# Redesigning an antibody Fv against CutA

The target is the bacterial divalent-cation tolerance protein CutA.

Target sequence: MTVEPEILVLSTTPTRAEAERLGRLLVDKKLVACVNIIPQITSIFLWEDSVATEEEVLLLMKSTMGRFDDIEKLIKEHHSYSVPEIIATPILKGSREYLSWIHEVTSRTS

Starting Fv, numbered sequentially along each chain: VH: QVQLQQSGTELVMPGASVKMSCKASGYISKLVSFHWVKQRPGQGLEWIGSILVLNDKTSHNEKFKGKATLTVDESSSTAYMQLSSLTSEDSAVYFCSRSGFRTYGMDYWGQGTSVTVSS VL: DIVLTQSPAILSVSPGERVSFSCRASQNIIDILHWYQQRTNESPRLIIKYASRLESGIPSRFSGSGSGTDFTLSINSVESEDIADYYCQQINKHGGTFGGGTKLELK

Folding the sequences together gives this model.
Amino acid sequence: MTVEPEILVLSTTPTRAEAERLGRLLVDKKLVACVNIIPQITSIFLWEDSVATEEEVLLLMKSTMGRFDDIEKLIKEHHSYSVPEIIATPILKGSREYLSWIHEVTSRTS
Amino acid sequence: QVQLQQSGTELVMPGASVKMSCKASGYISKLVSFHWVKQRPGQGLEWIGSILVLNDKTSHNEKFKGKATLTVDESSSTAYMQLSSLTSEDSAVYFCSRSGFRTYGMDYWGQGTSVTVSS
Amino acid sequence: DIVLTQSPAILSVSPGERVSFSCRASQNIIDILHWYQQRTNESPRLIIKYASRLESGIPSRFSGSGSGTDFTLSINSVESEDIADYYCQQINKHGGTFGGGTKLELK
Repeated sequence: MTVEPEILVLSTTPTRAEAERLGRLLVDKKLVACVNIIPQITSIFLWEDSVATEEEVLLLMKSTMGRFDDIEKLIKEHHSYSVPEIIATPILKGSREYLSWIHEVTSRTS
Repeated sequence: QVQLQQSGTELVMPGASVKMSCKASGYISKLVSFHWVKQRPGQGLEWIGSILVLNDKTSHNEKFKGKATLTVDESSSTAYMQLSSLTSEDSAVYFCSRSGFRTYGMDYWGQGTSVTVSS
Repeated sequence: DIVLTQSPAILSVSPGERVSFSCRASQNIIDILHWYQQRTNESPRLIIKYASRLESGIPSRFSGSGSGTDFTLSINSVESEDIADYYCQQINKHGGTFGGGTKLELK
């Protein structure tokens, strides 16, 4: 059996309450092992030829590559943005026990 | 700043159809959604539906499924709504509005198109 | 279907008074609720998004609060330009609804 690469998935929400709801749904369905919520970030971006600034909340999700499509589907279903940020990066290294836990959680059926 | 210019007043016969337009000034992102809202004289606001420019995906208030058809022309930055099988209940002002990709909240609104269905 | 119930239907106030508008949702919508102002013969205008976030260009006398099912729009000190109808709205990818509105008028 192949071991799926561990990934860190990032998303943003407009509010802490929405981030907490999404995080609970994702963990409950075992799509992620953990969600870290950073309650206040400043996002600076180009929109319609102008620089925009927004206050947001950042979600850091610990999971595996095989779960990404299901994570994306759940976030799109429940997110208050019409086009939410959902991006992933590989976890190049981690402590053995912690990575084992990520796989243990995300390999179960919900 | 984005401005939405709607087509002019419509006086139509019962049973007919009407197609109204909503043109955005300047450049619009494909990630914008256009919305349509009904307001009868002296009444509140009623959401009809929306269309995402990127892929023409629509969402409708169930009450307006089959009544309202939403389209968008990306090249002209113009959204359209066609109302079919008009009755006196369809006499109203119809607003277009838009939302960006970070919210479904409607940040820019057109001036409204008045539709009167003669009886 | 989510129903938004606004109360009262009409608020009559004197200039300078504080006023509050109520919006109640039939089910938990977290804080995904937006407020609009519509002056007579004008298009609606977004004033508050996500229950409490003031839109750019809206006077600081406006504020919003609430989460779950109970939401409040407040005007700290009413000015004559604030005479309008006020609507709450919930909306997501599945669709949206407006409340029935509350008319603000001067005594």

All structures and outcomes here are model predictions, and none was measured in an experiment.

## Heavy-chain loops around target S82 and F45

Round 1 changed heavy-chain S33->D in CDR-H1, where the serine had no steady contact with the target. The change was predicted to strengthen binding, and this design became the current lead. D33 hydrogen-bonded to target S82, while the backbone of heavy-chain G100 and F101 gave up bonds to that serine. Heavy-chain Y27 also settled against target D49, and light-chain I30 against target E18. A carboxylate is a good acceptor and probably made a better partner for S82.

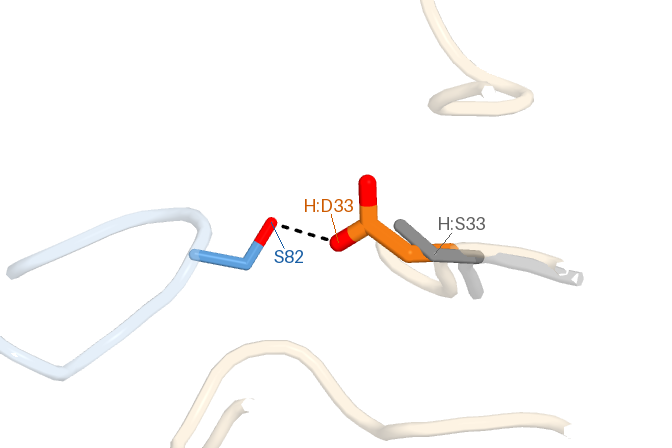
Heavy-chain S33->D beside target S82, with the old side chain in gray, the new one in orange and the target in blue. In every panel, a dashed line is a polar contact in that particular model; some don't hold up in repeat predictions, and the text doesn't count them.

Round 2 tried heavy-chain R102->Y in CDR-H3. The arginine lay against target F45 and Y81 and formed a salt bridge with E56. The variant ranked worse than the current lead. Tyrosine kept the aromatic contacts and added target W47, but lost the salt bridge. The extra packing apparently could not replace a positive charge beside E56.

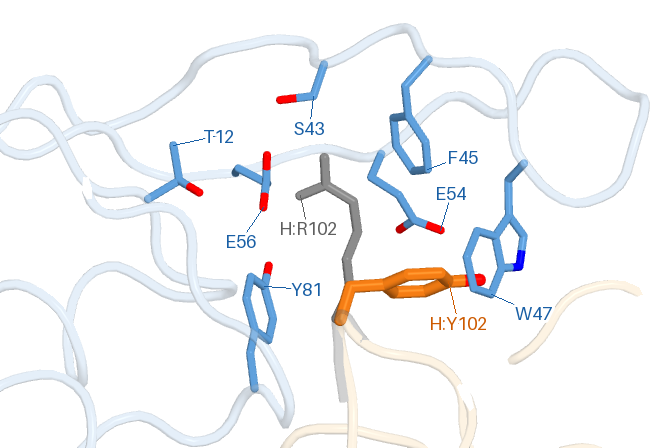
Heavy-chain R102->Y with target F45, W47, E56 and Y81.

Round 3 combined heavy-chain D33->G, L52->S and R102->E. D33 had bonded to target S82, L52 in CDR-H2 had only grazed it, and R102 had contacted F45, Y81 and E56. Together the changes were expected to reduce affinity sharply. G33 and S52 made no steady contacts. E102 kept Y81 and made a backbone bond with S82, but lost F45 and the salt bridge. Placing an acid near E56 and removing the D33 bond could both have hurt, though their shares could not be separated.

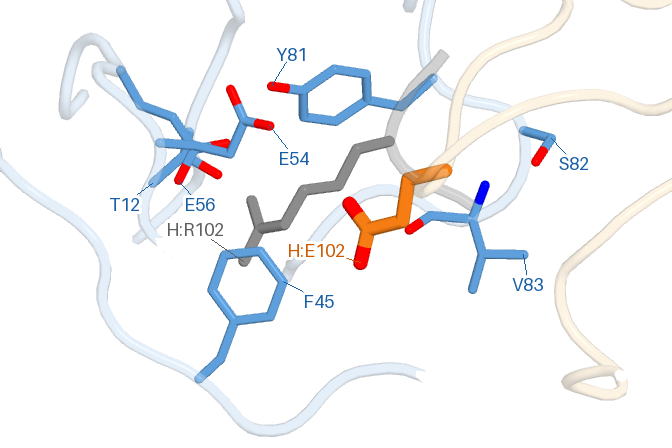
Heavy-chain R102->E with target F45, E56, Y81 and S82.

Round 4 made heavy-chain L31->V, F101->W and D107->L. L31 and F101 had both rested on target W47 and V83, and F101 also shared backbone bonds with S82 and V83. D107 had no steady target contact. This combination ranked better and became the current lead, carrying all three changes forward. V31 kept the leucine's partners, and L107 stayed off the target. W101 lay across target F45, W47, E54 and E56, leaving S82 and V83. The broader indole plausibly suited this surface, but the round could not assign the gain to any one change.

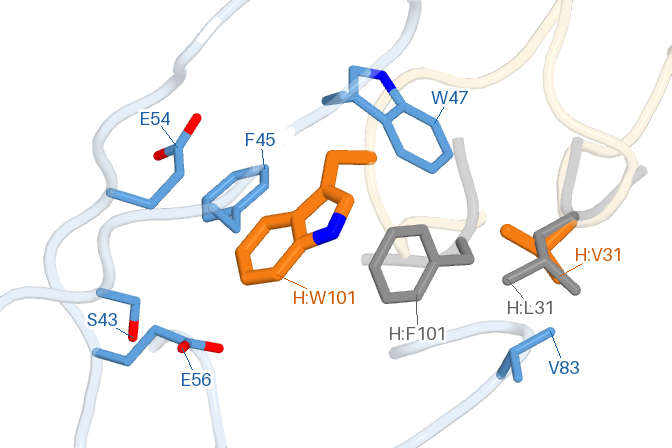
Heavy-chain F101->W and L31->V, with the old binder overlaid on the new pose, near target F45, W47, E54, E56 and V83.

## The target's acidic patches and P14 loop

Round 5 joined heavy-chain G100->L with light-chain K49->R and H94->K. G100 had only brushed target W47, as framework K49 had target E54. H94 in CDR-L3 had hydrogen-bonded to the side chain and backbone of target E77. The set was predicted to weaken binding. L100 packed against W47, R49 formed a salt bridge with E54, and K94 traded the histidine's bonds for packing and a salt bridge with E77. Light-chain K93 reached the backbone of target K76, while heavy-chain Y27 lost target D49. The new contacts looked favorable and did not explain the result. Replacing a loop glycine or losing the histidine's bonds may have cost more than they gained.

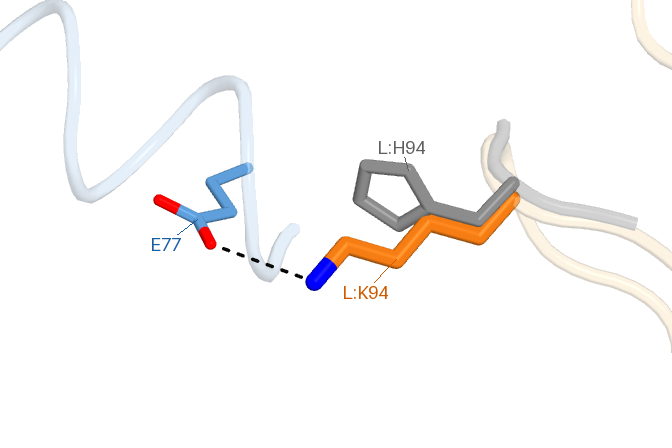
Light-chain H94->K beside target E77.

Round 6 tested light-chain R53->Y in CDR-L2, where the arginine hydrogen-bonded to the backbone of target P14 and E55. It ranked worse than the current lead. Tyrosine packed on target T15 and made neither bond, and light-chain I30 lost target E18. Arginine can donate to several backbone carbonyls at once, which a stiff ring with one hydroxyl probably could not match.

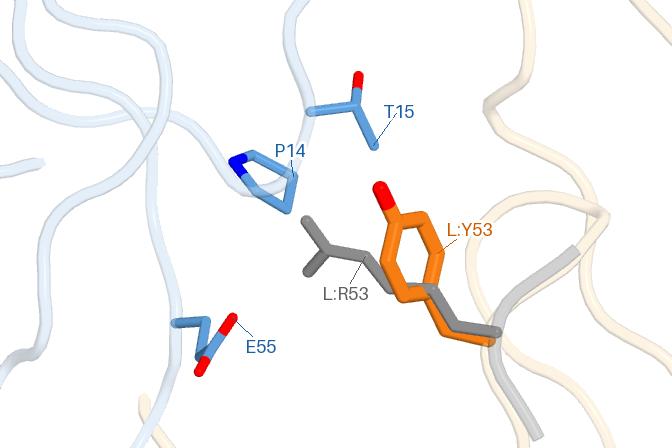
Light-chain R53->Y with target P14, T15 and E55.

## The heavy chain around target W47

Round 7 restored the original residue with heavy-chain W101->F. The tryptophan had covered target F45, W47, E54 and E56. Predicted binding was essentially unchanged, and the current lead kept W101. Phenylalanine retained all those partners except E56, and heavy-chain S29 picked up target E48. Either ring seemed adequate in this setting, so the tryptophan alone was unlikely to explain the gain in round 4.

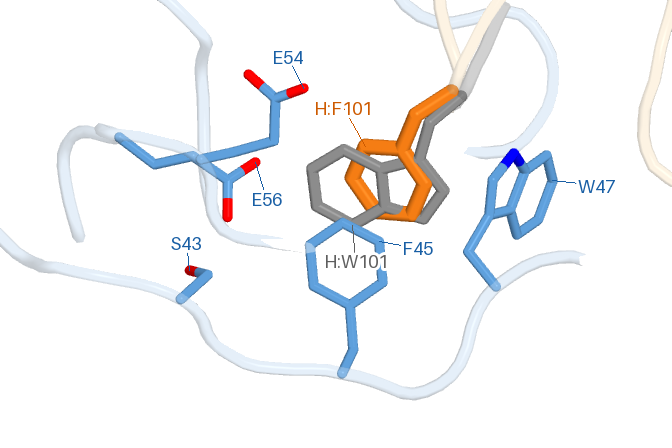
Heavy-chain W101->F with target F45, W47, E54 and E56.

In round 8, heavy-chain V32->I enlarged a CDR-H1 side chain that rested on target W47. The change was expected to reduce affinity. Isoleucine touched the same tryptophan and nothing new, so the contacts offered no explanation. The space may simply have been too snug for another carbon.

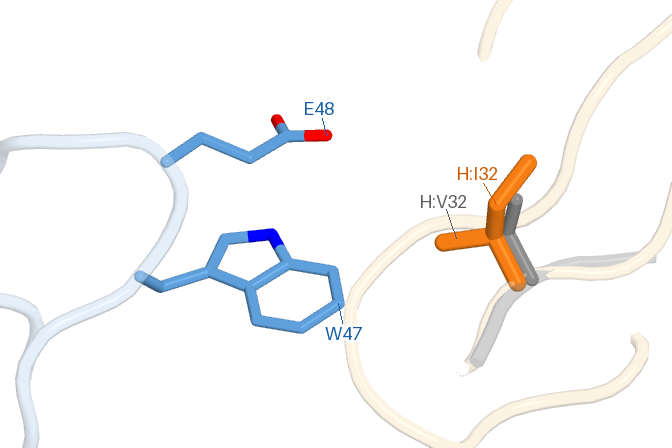
Heavy-chain V32->I near target W47 and E48.

Round 9 introduced heavy-chain G105->I at a CDR-H3 position with no steady target contact. It was expected to enhance affinity, and the design became the current lead. I105 did not touch the target either. Elsewhere, heavy-chain V2 gained target E48, heavy-chain V31 lost target V83, and light-chain Y50 lost its packing and hydrogen bond with target S80. The benefit was presumably indirect: a branched side chain in place of glycine may have steadied the loop or adjusted how the two chains sat together.

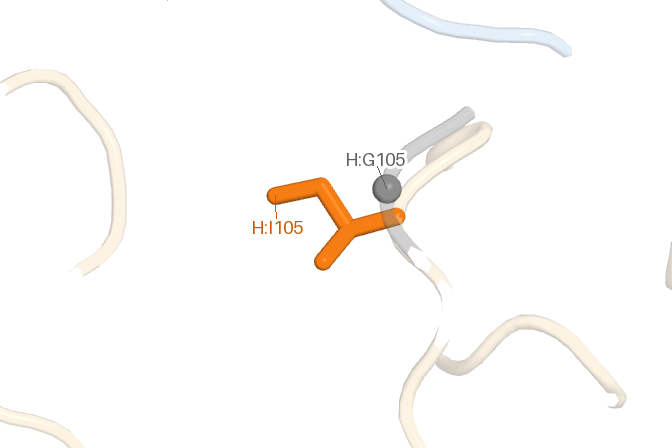
Heavy-chain G105->I, with no target residue close enough to be drawn.

Round 10 repeated heavy-chain W101->F, now with I105 present. The tryptophan still spanned target F45, W47, E54 and E56. The swap ranked worse than the current lead. Phenylalanine reached only F45 and W47. Heavy-chain R102 gained a backbone bond to target S82, but heavy-chain V2 and Y108 lost target E48, and heavy-chain Y27 lost W47. Read alongside round 7, this suggested that the value of the larger ring depended on the surrounding loop.

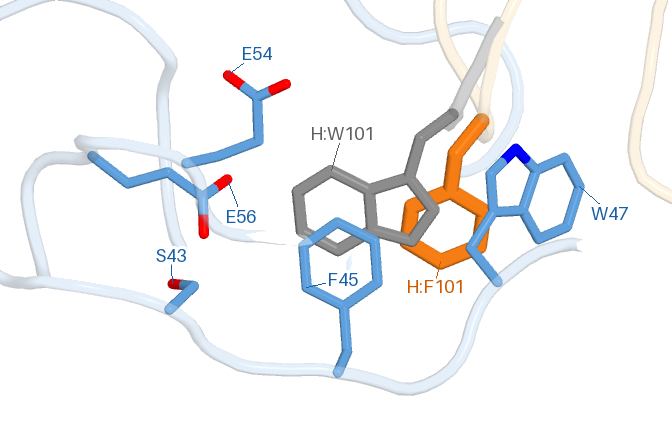
Heavy-chain W101->F in the I105 design, with target F45, W47, E54 and E56.

## Light-chain loops and CDR-H3

Round 11 made light-chain Y50->R in CDR-L2, replacing a ring that lay against target P14 and T15. Binding was predicted to weaken greatly. Arginine kept P14, hydrogen-bonded to target T15 and S80, and formed a salt bridge with E18. Heavy-chain V31 regained target V83. However, light-chain I30 lost target E18, light-chain K49 lost its salt bridge with target E54, and heavy-chain V2 lost target E48. The new polar contacts apparently did not make up for losing a flat, rigid ring and disturbing its neighbors.

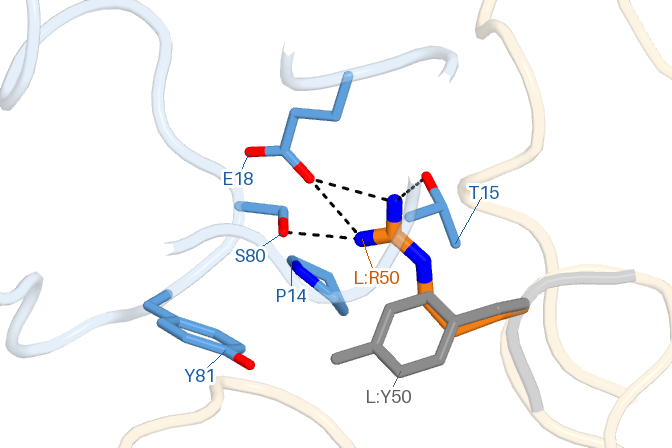
Light-chain Y50->R with target P14, T15, E18 and S80.

Round 12 tried heavy-chain R102->N. In the current lead, the arginine hydrogen-bonded to target T12, paired with E56, packed against Y81 and V83, and bonded to the backbone of S82 and V83. Asparagine ranked worse. It kept Y81 and some of the backbone bonding, but lost T12, E56 and the packing on V83. Heavy-chain V31 regained V83, while heavy-chain V2 and Y108 lost target E48 and heavy-chain Y27 lost target W47. Like tyrosine and glutamate before it, asparagine lacked the long, positively charged side chain that this site seemed to need.

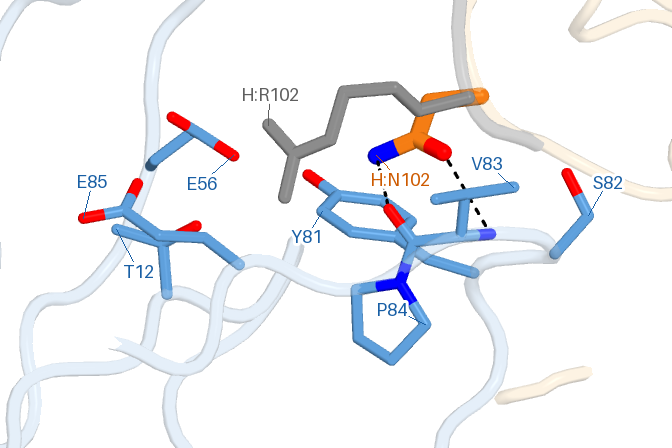
Heavy-chain R102->N with target T12, E56, Y81, S82 and V83.

Round 13 exchanged one basic residue for another with light-chain K93->R in CDR-L3. The lysine packed against target E77 and formed a salt bridge with it. The variant ranked about level with the current lead, which kept K93. Arginine made the same contacts, suggesting that either positive group could serve.

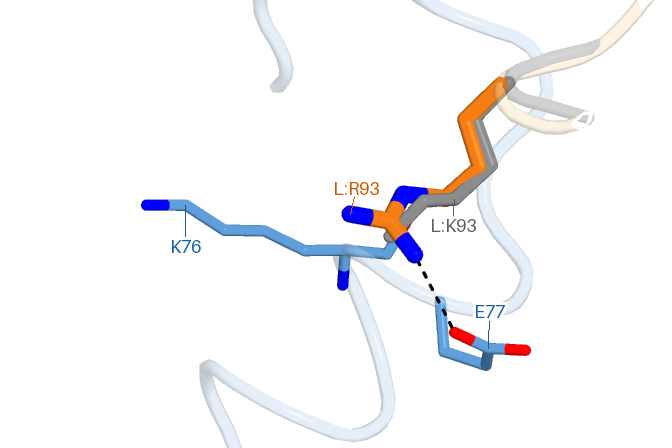
Light-chain K93->R near target K76 and E77.

Round 14 tested light-chain Y50->M, again replacing the ring on target P14 and T15. The change was expected to reduce affinity. Methionine touched both residues, yet light-chain I30 again lost target E18 and light-chain K49 again lost target E54. Two flexible replacements, one charged and one nonpolar, had now disturbed the same neighbors. The tyrosine's shape probably helped hold this part of the interface in position.

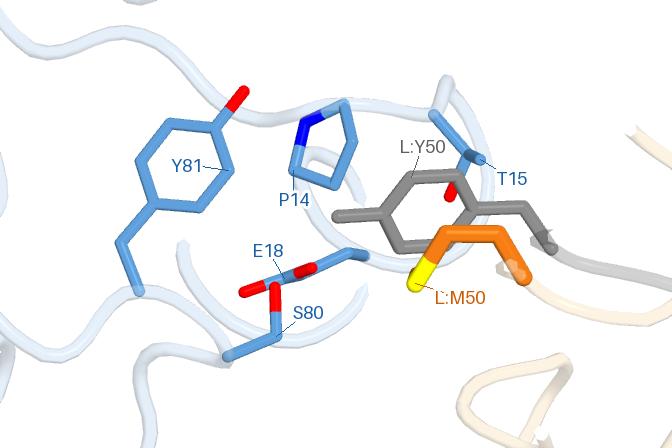
Light-chain Y50->M with target P14, T15 and E18.

Round 15 changed light-chain D31->T in CDR-L1, where the aspartate both hydrogen-bonded to target T15 and packed against it. The threonine variant was predicted to weaken binding. It kept a hydrogen bond to T15 but lost the packing. Aspartate may have offered a closer fit and a stronger, charged acceptor.

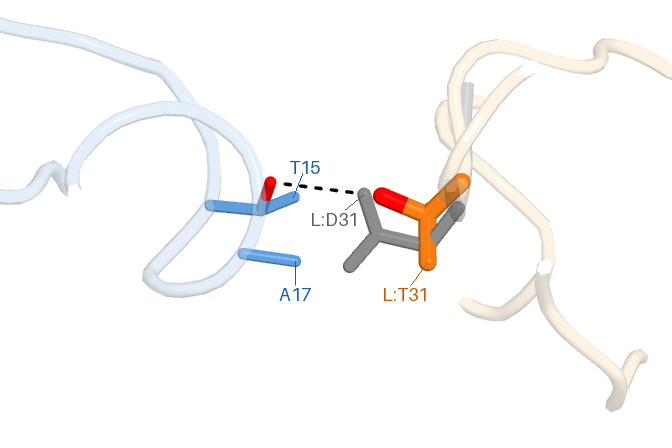
Light-chain D31->T near target T15 and A17.

## What CutA wants from a binder

The best design was the lead from round 9. It carried heavy-chain L31->V, S33->D, F101->W, G105->I and D107->L, with the light chain unchanged. It ranked far better than the starting design, and its interface was predicted with confidence.

Final sequence: VH: QVQLQQSGTELVMPGASVKMSCKASGYISKVVDFHWVKQRPGQGLEWIGSILVLNDKTSHNEKFKGKATLTVDESSSTAYMQLSSLTSEDSAVYFCSRSGWRTYIMLYWGQGTSVTVSS VL: DIVLTQSPAILSVSPGERVSFSCRASQNIIDILHWYQQRTNESPRLIIKYASRLESGIPSRFSGSGSGTDFTLSINSVESEDIADYYCQQINKHGGTFGGGTKLELK

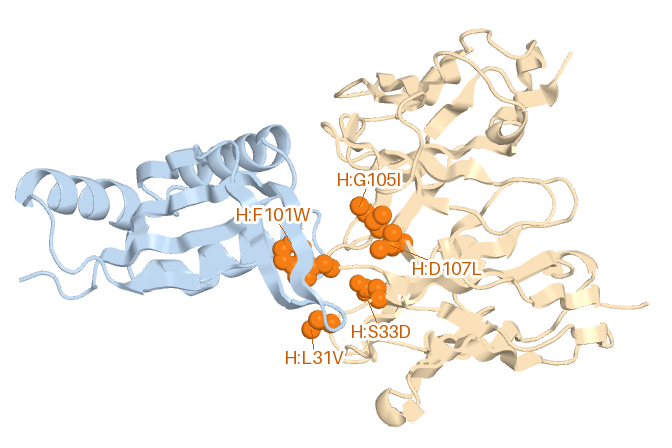
The final complex, with the target in pale blue, the binder in pale orange and the side chains that differ from the start as orange spheres.

On the heavy chain, the predictions favored arginine at 102, reaching target T12 and E56 while lying against Y81 and V83. They favored a large aromatic at 101 over target F45 and W47, with tryptophan preferred once I105 was present. Position 33 did well with an aspartate bonding to target S82, and position 32 with a compact valine against W47. Isoleucine at 105 helped without touching the target. Heavy-chain R98 paired with target E48, and heavy-chain Y27 and Y104 covered target W47 to D49 and S80 to S82, respectively, though none of these was varied.

On the light chain, the predictions favored tyrosine at 50 against target P14 and T15, arginine at 53 for the backbone of P14 and E55, and aspartate at 31 beside T15. Either lysine or arginine at 93 suited target E77.

They disfavored removing the positive charge at heavy-chain 102, enlarging heavy-chain 32, and replacing the light-chain 50 ring with a flexible side chain. Added salt bridges were no guarantee of better predicted binding, particularly when established contacts nearby were lost.